Designing a minibinder against an AraC/XylS-type helix-turn-helix protein

The target is an HTH araC/xylS-type domain-containing protein from Bacillota, or possibly one domain of it.

Target sequence: MAQEVLFKYSEKVSQTKNKCYSKTIIFCKNYIYSHLYEDLNREAIAKAVNLNPSYLSVLFKKEVGISMSEYIQQTKINESINLLTFTNTSIHQICSLLNFTDQSYFTKIFRKFTGTTPKDYRERYHL

Starting binder: HLTEEEKIERLVLAILEIHEELAEKEEAVEAAAGEMSQEEYDRRMDRLDDEAIEAMEREVRKYPDLPGTVTELIIAAHYAAYDLANQ

The two are predicted to dock like this:
Amino acid sequence: MAQEVLFKYSEKVSQTKNKCYSKTIIFCKNYIYSHLYEDLNREAIAKAVNLNPSYLSVLFKKEVGISMSEYIQQTKINESINLLTFTNTSIHQICSLLNFTDQSYFTKIFRKFTGTTPKDYRERYHL
Amino acid sequence: HLTEEEKIERLVLAILEIHEELAEKEEAVEAAAGEMSQEEYDRRMDRLDDEAIEAMEREVRKYPDLPGTVTELIIAAHYAAYDLANQ
């Protein structure tokens, strides 16, 4: 136990000091982006990166600076901006495609990250 | 006086215990997930993560002479605890 703990700790200290971010977190971000239109949940993401959910959530927040939940929200809002700008997809359809539980919640999160509603954003920036 | 090795062992084992407690609390939230909004679920999970991180920071600060920042030590101990738990 003690010697094994020391070996694992020393290895991780060396890896941390030599890298700004871990391969696991990069893979996690790419998995989220690639599966954004699917039913993302913490267990599926954790399984994909071969960690249990509690270790992943803490690791993600410490290395990235925001929670994995907030990162997913931010990524979904960025995608919704693309849909609002470049497509005629309805706000209701955007909400459903990105797996928001309801449109009221989608609008709340959208306003949190952009400062305006999805409707007003589309009216102003739709191409 | 504790050696550097003894301090590291205590830190990693404390981090492991914090994660075990976190997992139990997360299971309780998951068991109730069908009865709460997505917003409340996210809030509860984020709060549990914050509490665990604060506990980990307190543990690191017990050993101010270990080399590295608080964040670097948490990350290193976190990975070591995870590897130990999955043997």

Every structure and binding outcome here is a computational prediction, not a measurement.

The first design combines L22D, E26S and E72D, which are predicted to hurt binding badly. D22 picks up a salt bridge to target R42, but S26 keeps only a hydrogen bond where E26 had a salt bridge, and binder E30 loses its own bridge to that arginine. The shorter D72 also lets go of target T16. The starting binder remains the parent sequence.

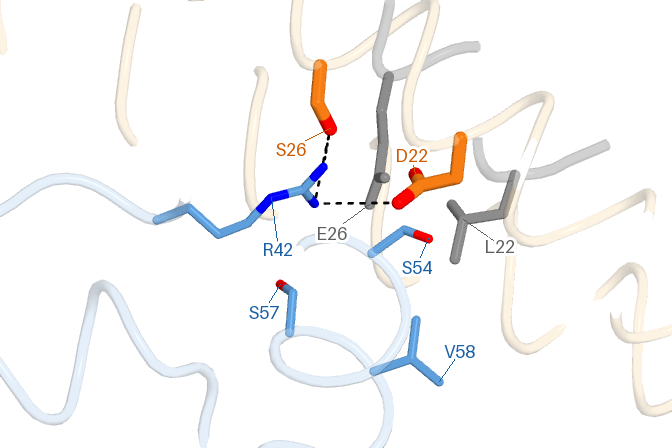
E26S and L22D near target R42 and S54, with old side chains in gray, new ones in orange and target residues in blue. Throughout, dashed lines are the polar contacts of just the one model drawn; the text follows the consensus of the predictions, so the two can differ.

Together, L73F, A81K and L84M make the binder bind worse in the model. L84, on helix 3, rests against target M1 and V5, whereas methionine finds no stable partner. F73 and K81 add no real contact, and the pose moves. The swaps are dropped.

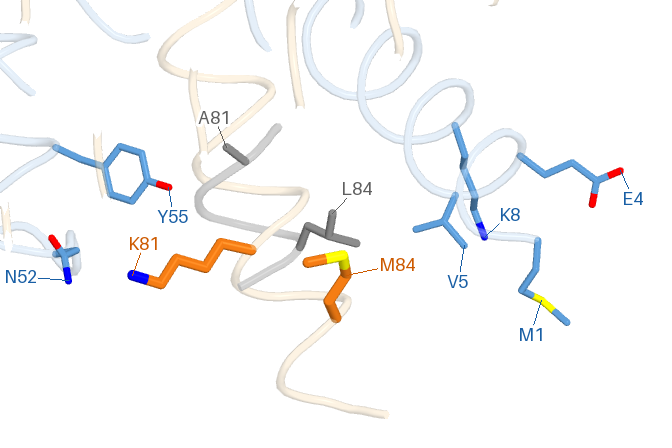
L84M and A81K with target M1, V5 and Y55.

With Y82N alone, predicted affinity falls sharply. The tyrosine lies against target L51 and Y55 and hydrogen-bonds to the backbone of target N50, while asparagine keeps only Y55. In this setting the smaller side chain seems unable to span the patch, and Y82 stays.

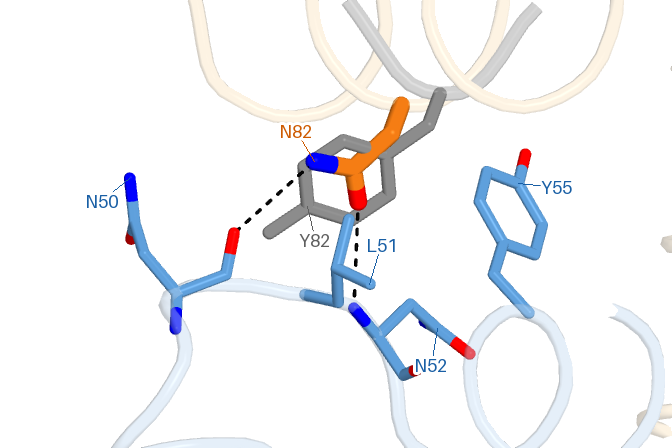
Y82N beside target N50, L51 and Y55.

The D42S, E72K, A81G variant shows far poorer computed binding and is set aside. In the parent sequence, D42 touches target S69, E72 touches target T16 and A81 grazes target Y55. The variant cannot be placed reliably, so there are no new contacts to compare. Glycine may loosen helix 3, but no swap is isolated.

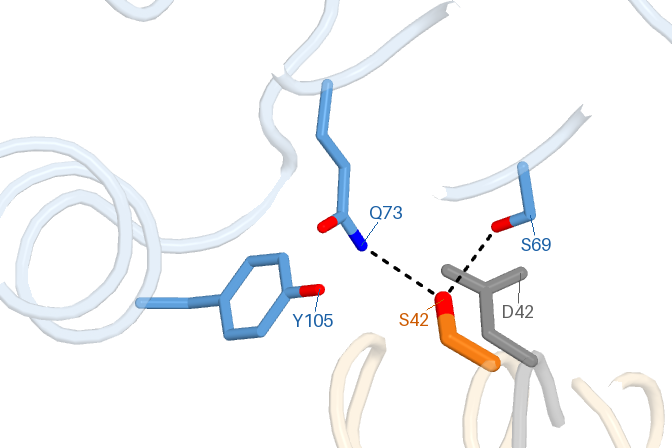
D42S near target S69, Q73 and Y105.

Following A23E, D49Y and D83E, predicted binding is enhanced. E23 reaches a hydrogen bond with target N52 that alanine cannot make. Y49, on helix 2, still lies against target S57 but moves its hydrogen bond from there to target R42. E83 stays against target K8 while giving up the salt bridge to K12. Longer reach plausibly helps, though the credit is shared, and this design becomes the parent sequence.

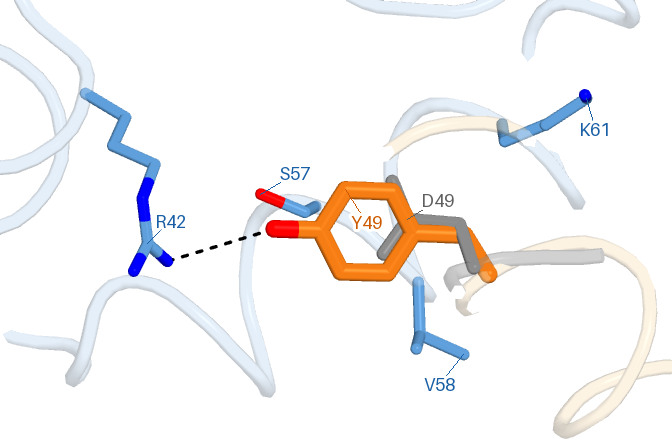
D49Y among target R42, S57, V58 and K61.

Combining E39R, P67V, E72R and Y82F is computed to hurt binding severely, leaving no dependable pose. E39R puts a positive charge where glutamate paired with target K108, and Y82F removes the hydroxyl from a residue that hydrogen-bonds to the target's N52 backbone. Either could matter, as could the other swaps, and none is kept.

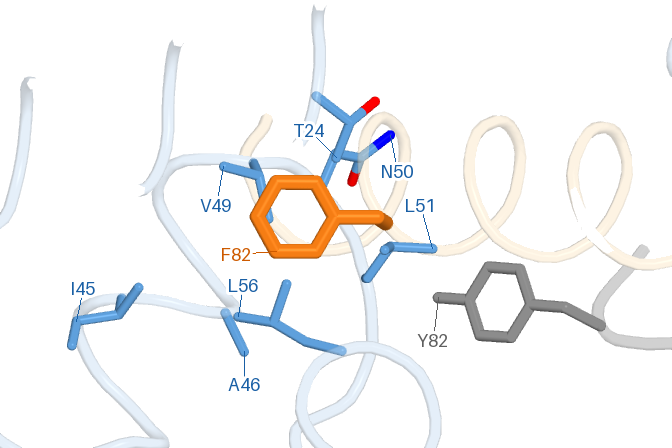
Y82F near target N50 and L51, with the variant laid onto the earlier design's pose.

H19V, on helix 1, makes the binder bind better in the model. Histidine touches target Y55 and V58, and valine only Y55. The pose also shifts, taking binder I8 from target L6 and Y9 to S10 and V13. A compact nonpolar side chain may sit more comfortably against the tyrosine, though the local contacts alone don't explain the gain. V19 joins the parent sequence.

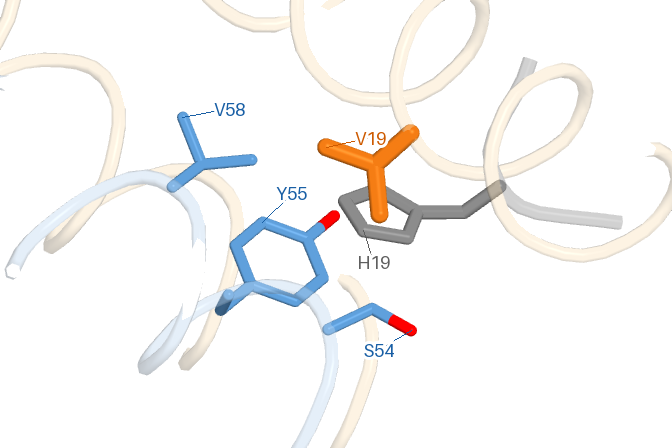
H19V facing target S54, Y55 and V58.

With D46S, I74M, H78E and A81W, affinity is expected to decrease. S46 reduces a salt bridge with target K61 to a hydrogen bond. M74 leaves target V58 and L59 for Y55 and K62, and E78 loses histidine's bond to the target's N52 backbone, placing a charge against L51 and Y55. W81 does reach N52, but the set is not carried forward.

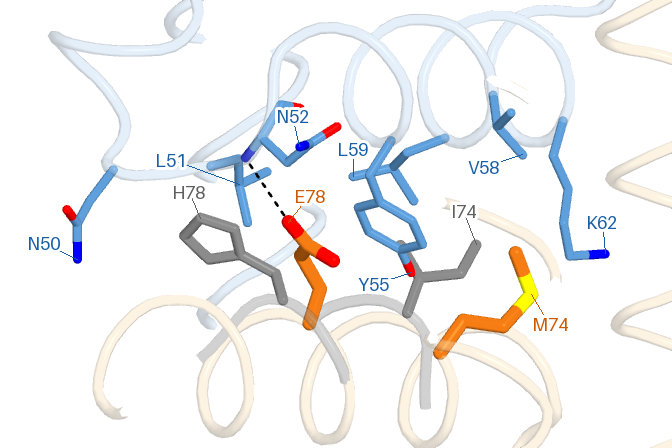
H78E and I74M with target L51, N52, Y55, V58 and L59.

The E9R variant shows much poorer predicted binding. Glutamate hydrogen-bonds to target Q3 and lies along L6, F7 and S10, whereas arginine only brushes L6. Binder T71 and I74 also come away from target L59. The lysine-rich target helix may be unwelcoming to a positive charge, and E9 stays.

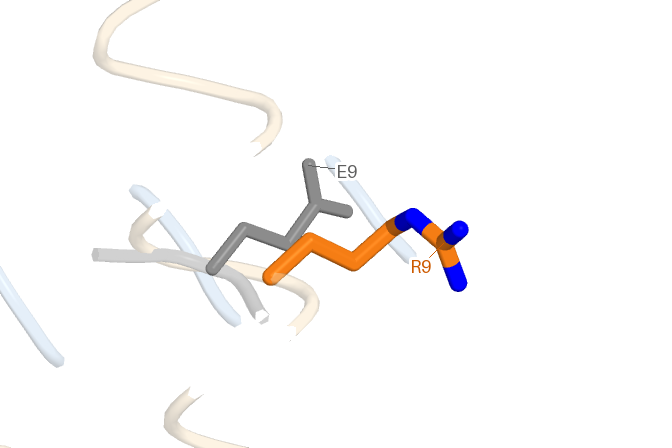
E9R, with the old binder laid onto the new pose and no target residue close enough to draw.

Following Y79F, modelled binding is greatly reduced. The ring moves from target Y9 to K12 and L51 as the pose shifts, and binder E83 loses its hold on target V5 and Y9. Y79 has no hydrogen bond to the target in this parent sequence, so the contacts leave the size of the loss unexplained. Tyrosine is retained.

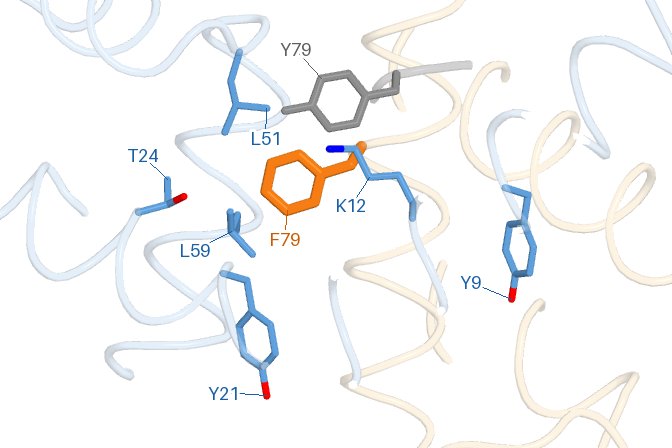
Y79F among target Y9, K12 and L51.

V19I neither helps nor hurts predicted binding appreciably. Isoleucine rests on target Y55 just as valine does, so the extra carbon apparently fits without adding anything. The parent sequence keeps valine.

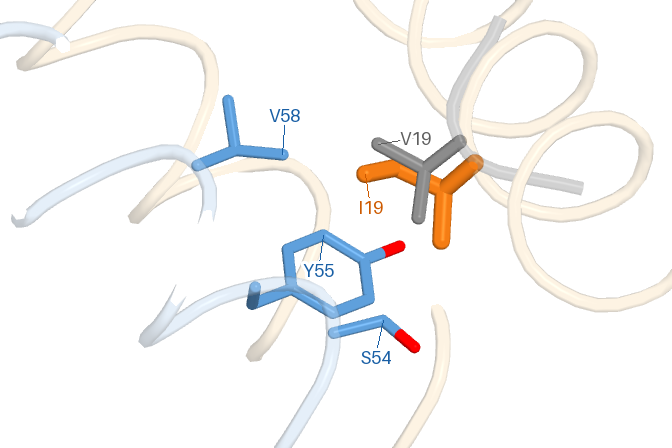
V19I next to target Y55 and V58.

E26R makes the binder bind far worse in the model. Glutamate forms a salt bridge with target R42 and a hydrogen bond with S54. Arginine abandons both for target E43, and the pose moves. The new ion pair seems a poor substitute for an acid facing R42, so E26 stays.

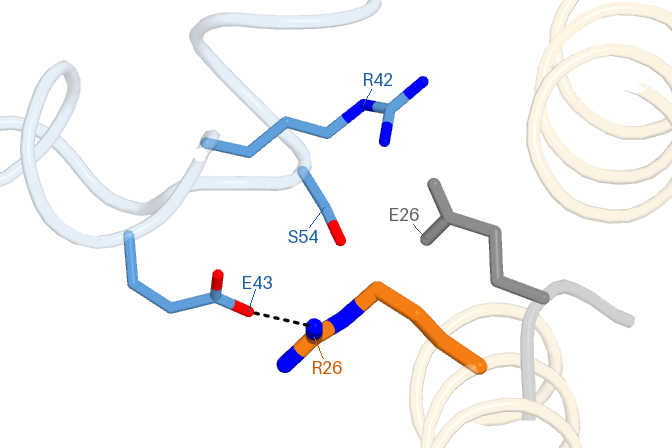
E26R with target R42, E43 and S54.

With I8M, E23N and E26Y, expected affinity drops steeply and no convincing complex forms. The swaps alter I8's packing against target S10, V13 and S14 and remove the acids that engage target N52, R42 and S54. That fits a need for E26 without singling it out, and the parent sequence stands.

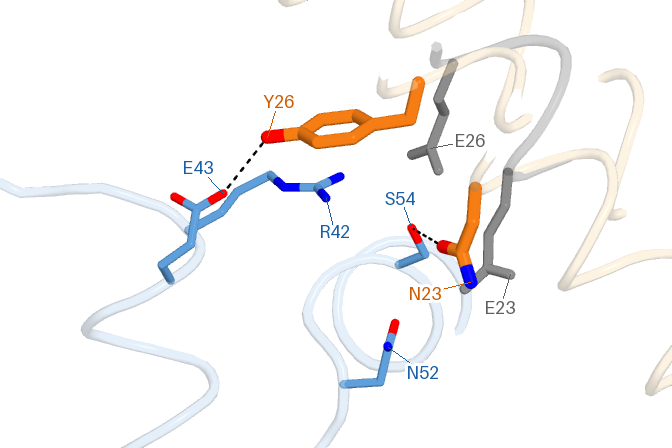
E26Y and E23N near target R42, N52 and S54.

The L16I, Q38R, H78T, Y82N variant shows better predicted binding. I16 only grazes target Y55, and R38 touches target Y105 as glutamine did. T78 sits on target Y55 and L59, vacating L51 and N52. Y82 has no stable contact in the parent sequence, but N82 now lies against target L51 and Y55 and takes over the bond to the N52 backbone. Helix 1 returns toward target L6 and Y9. Y82N was costly earlier, so its value appears to depend on context, perhaps on the room left by the smaller T78. All four swaps enter the parent sequence.

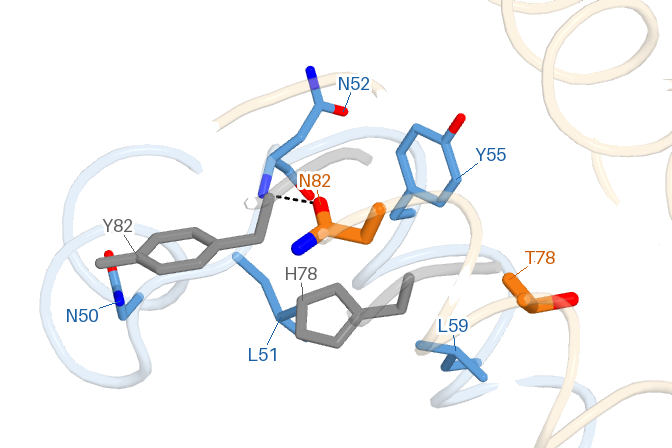
H78T and Y82N with target L51, N52, Y55 and L59, the old binder laid onto the new pose.

Following D46L, T71P and A77L, computed binding is drastically reduced, with no trustworthy pose. Leucine cannot keep D46's salt bridge to target K61, proline lacks the hydroxyl T71 offers target K62, and L77 may crowd target Y9. These causes can't be separated, and the design is discarded.

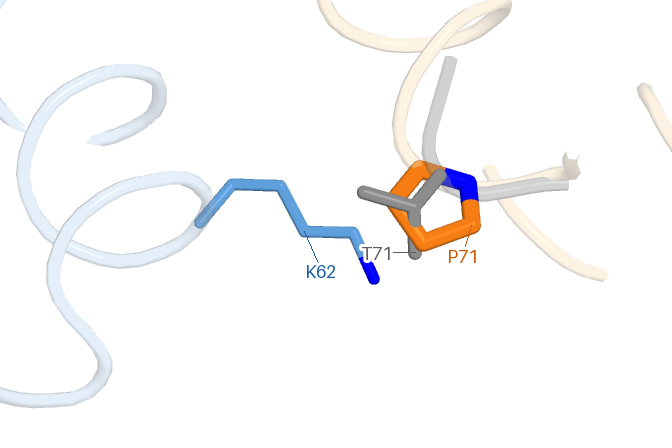
T71P beside target K62, with the variant laid onto the earlier design's pose.

V19A, A76E and N82F together are predicted to hurt binding heavily, and the binder's placement is uncertain. A76 is tucked against target Y9, K12 and V13, probably a tight spot for glutamate. A19 offers target Y55 less surface, and F82 has no polar group for the target's N52 backbone. None is kept.

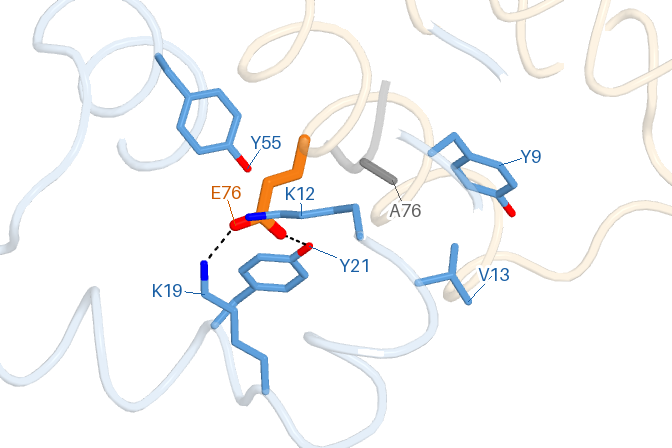
A76E among target Y9, K12 and V13.

Reversing an earlier swap with R38Q leaves modelled binding about the same. Both side chains touch target Y105, and binder D42 gains a hydrogen bond to it. The earlier improvement therefore probably came from the swaps accompanying Q38R. The parent sequence keeps R38.

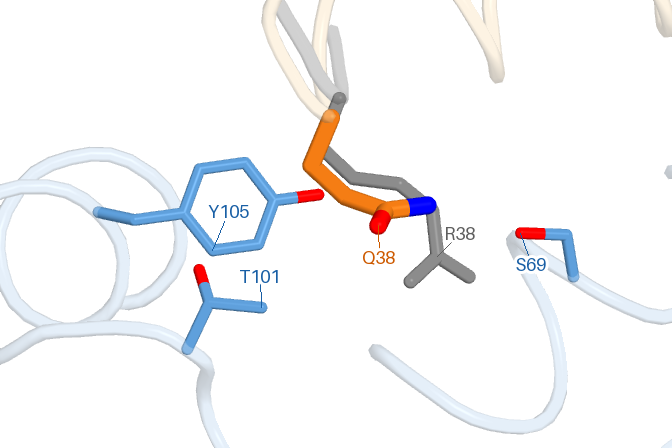
R38Q near target S69, T101 and Y105.

With Y79Q, affinity is expected to stay roughly level. Glutamine keeps contact with target K12 and L59 but loses T24, L51 and the hydrogen bonds to S22 and E63, so those look dispensable here. Set beside Y79F, this hints that a polar tip matters more than a ring, although the parent sequences differ. Y79 stays.

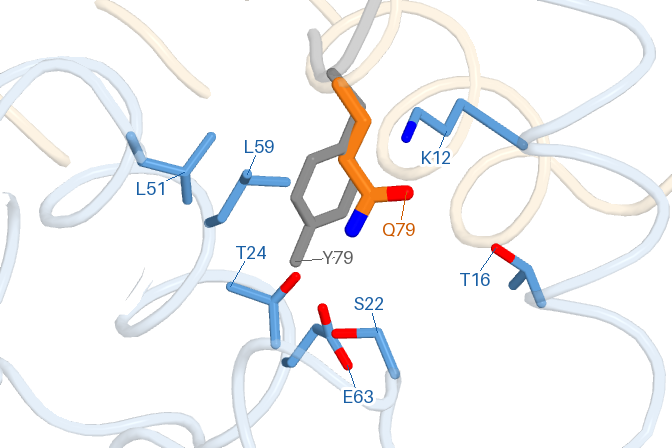
Y79Q with target K12, S22, L59 and E63.

The best design overall carries L16I, H19V, A23E, Q38R, D49Y, H78T, Y82N and D83E. It is predicted to bind far better than the starting binder, with a confidently modelled interface.

Final binder: HLTEEEKIERLVLAIIEIVEELEEKEEAVEAAAGEMSREEYDRRMDRLYDEAIEAMEREVRKYPDLPGTVTELIIAATYAANELANQ

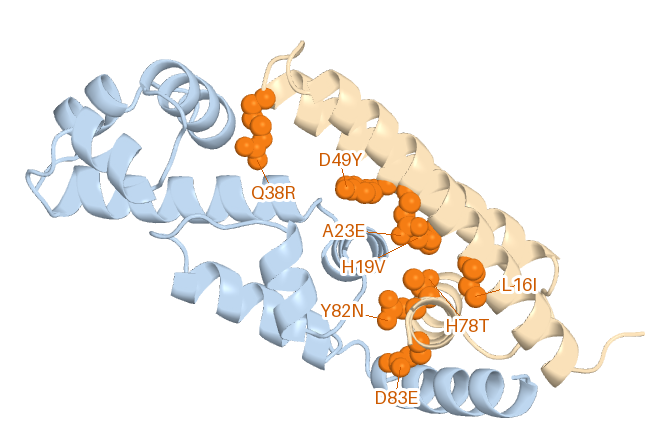
The final complex, with the target in pale blue, the binder in pale orange and side chains that differ from the start as orange spheres.

The predictions favor a binder that covers the target's nonpolar patches and meets its basic residues with acids. Around target L51, Y55 and L59, they favor valine or isoleucine at binder position 19, threonine at 78 paired with asparagine at 82, and tyrosine or glutamine at 79. Against the target's first helix, the best design keeps I8, V12 and L84 for packing and small alanines at 76, 77 and 80. Binder E26 facing target R42 is the best-supported charge pair. Binder E39 with target K108, D46 and D50 with K61, and E57 with K62 follow the same pattern, while binder E23 and Y49 add hydrogen bonds, though none of these was tested alone. Position 38 accepts glutamine or arginine.

The clearest things to avoid are arginine at binder positions 9 and 26, phenylalanine at 79, and Y82N alone in the starting binder. Replacing binder E72 or D46, or enlarging A76 or A77, also looks risky, but only on the evidence of combined swaps.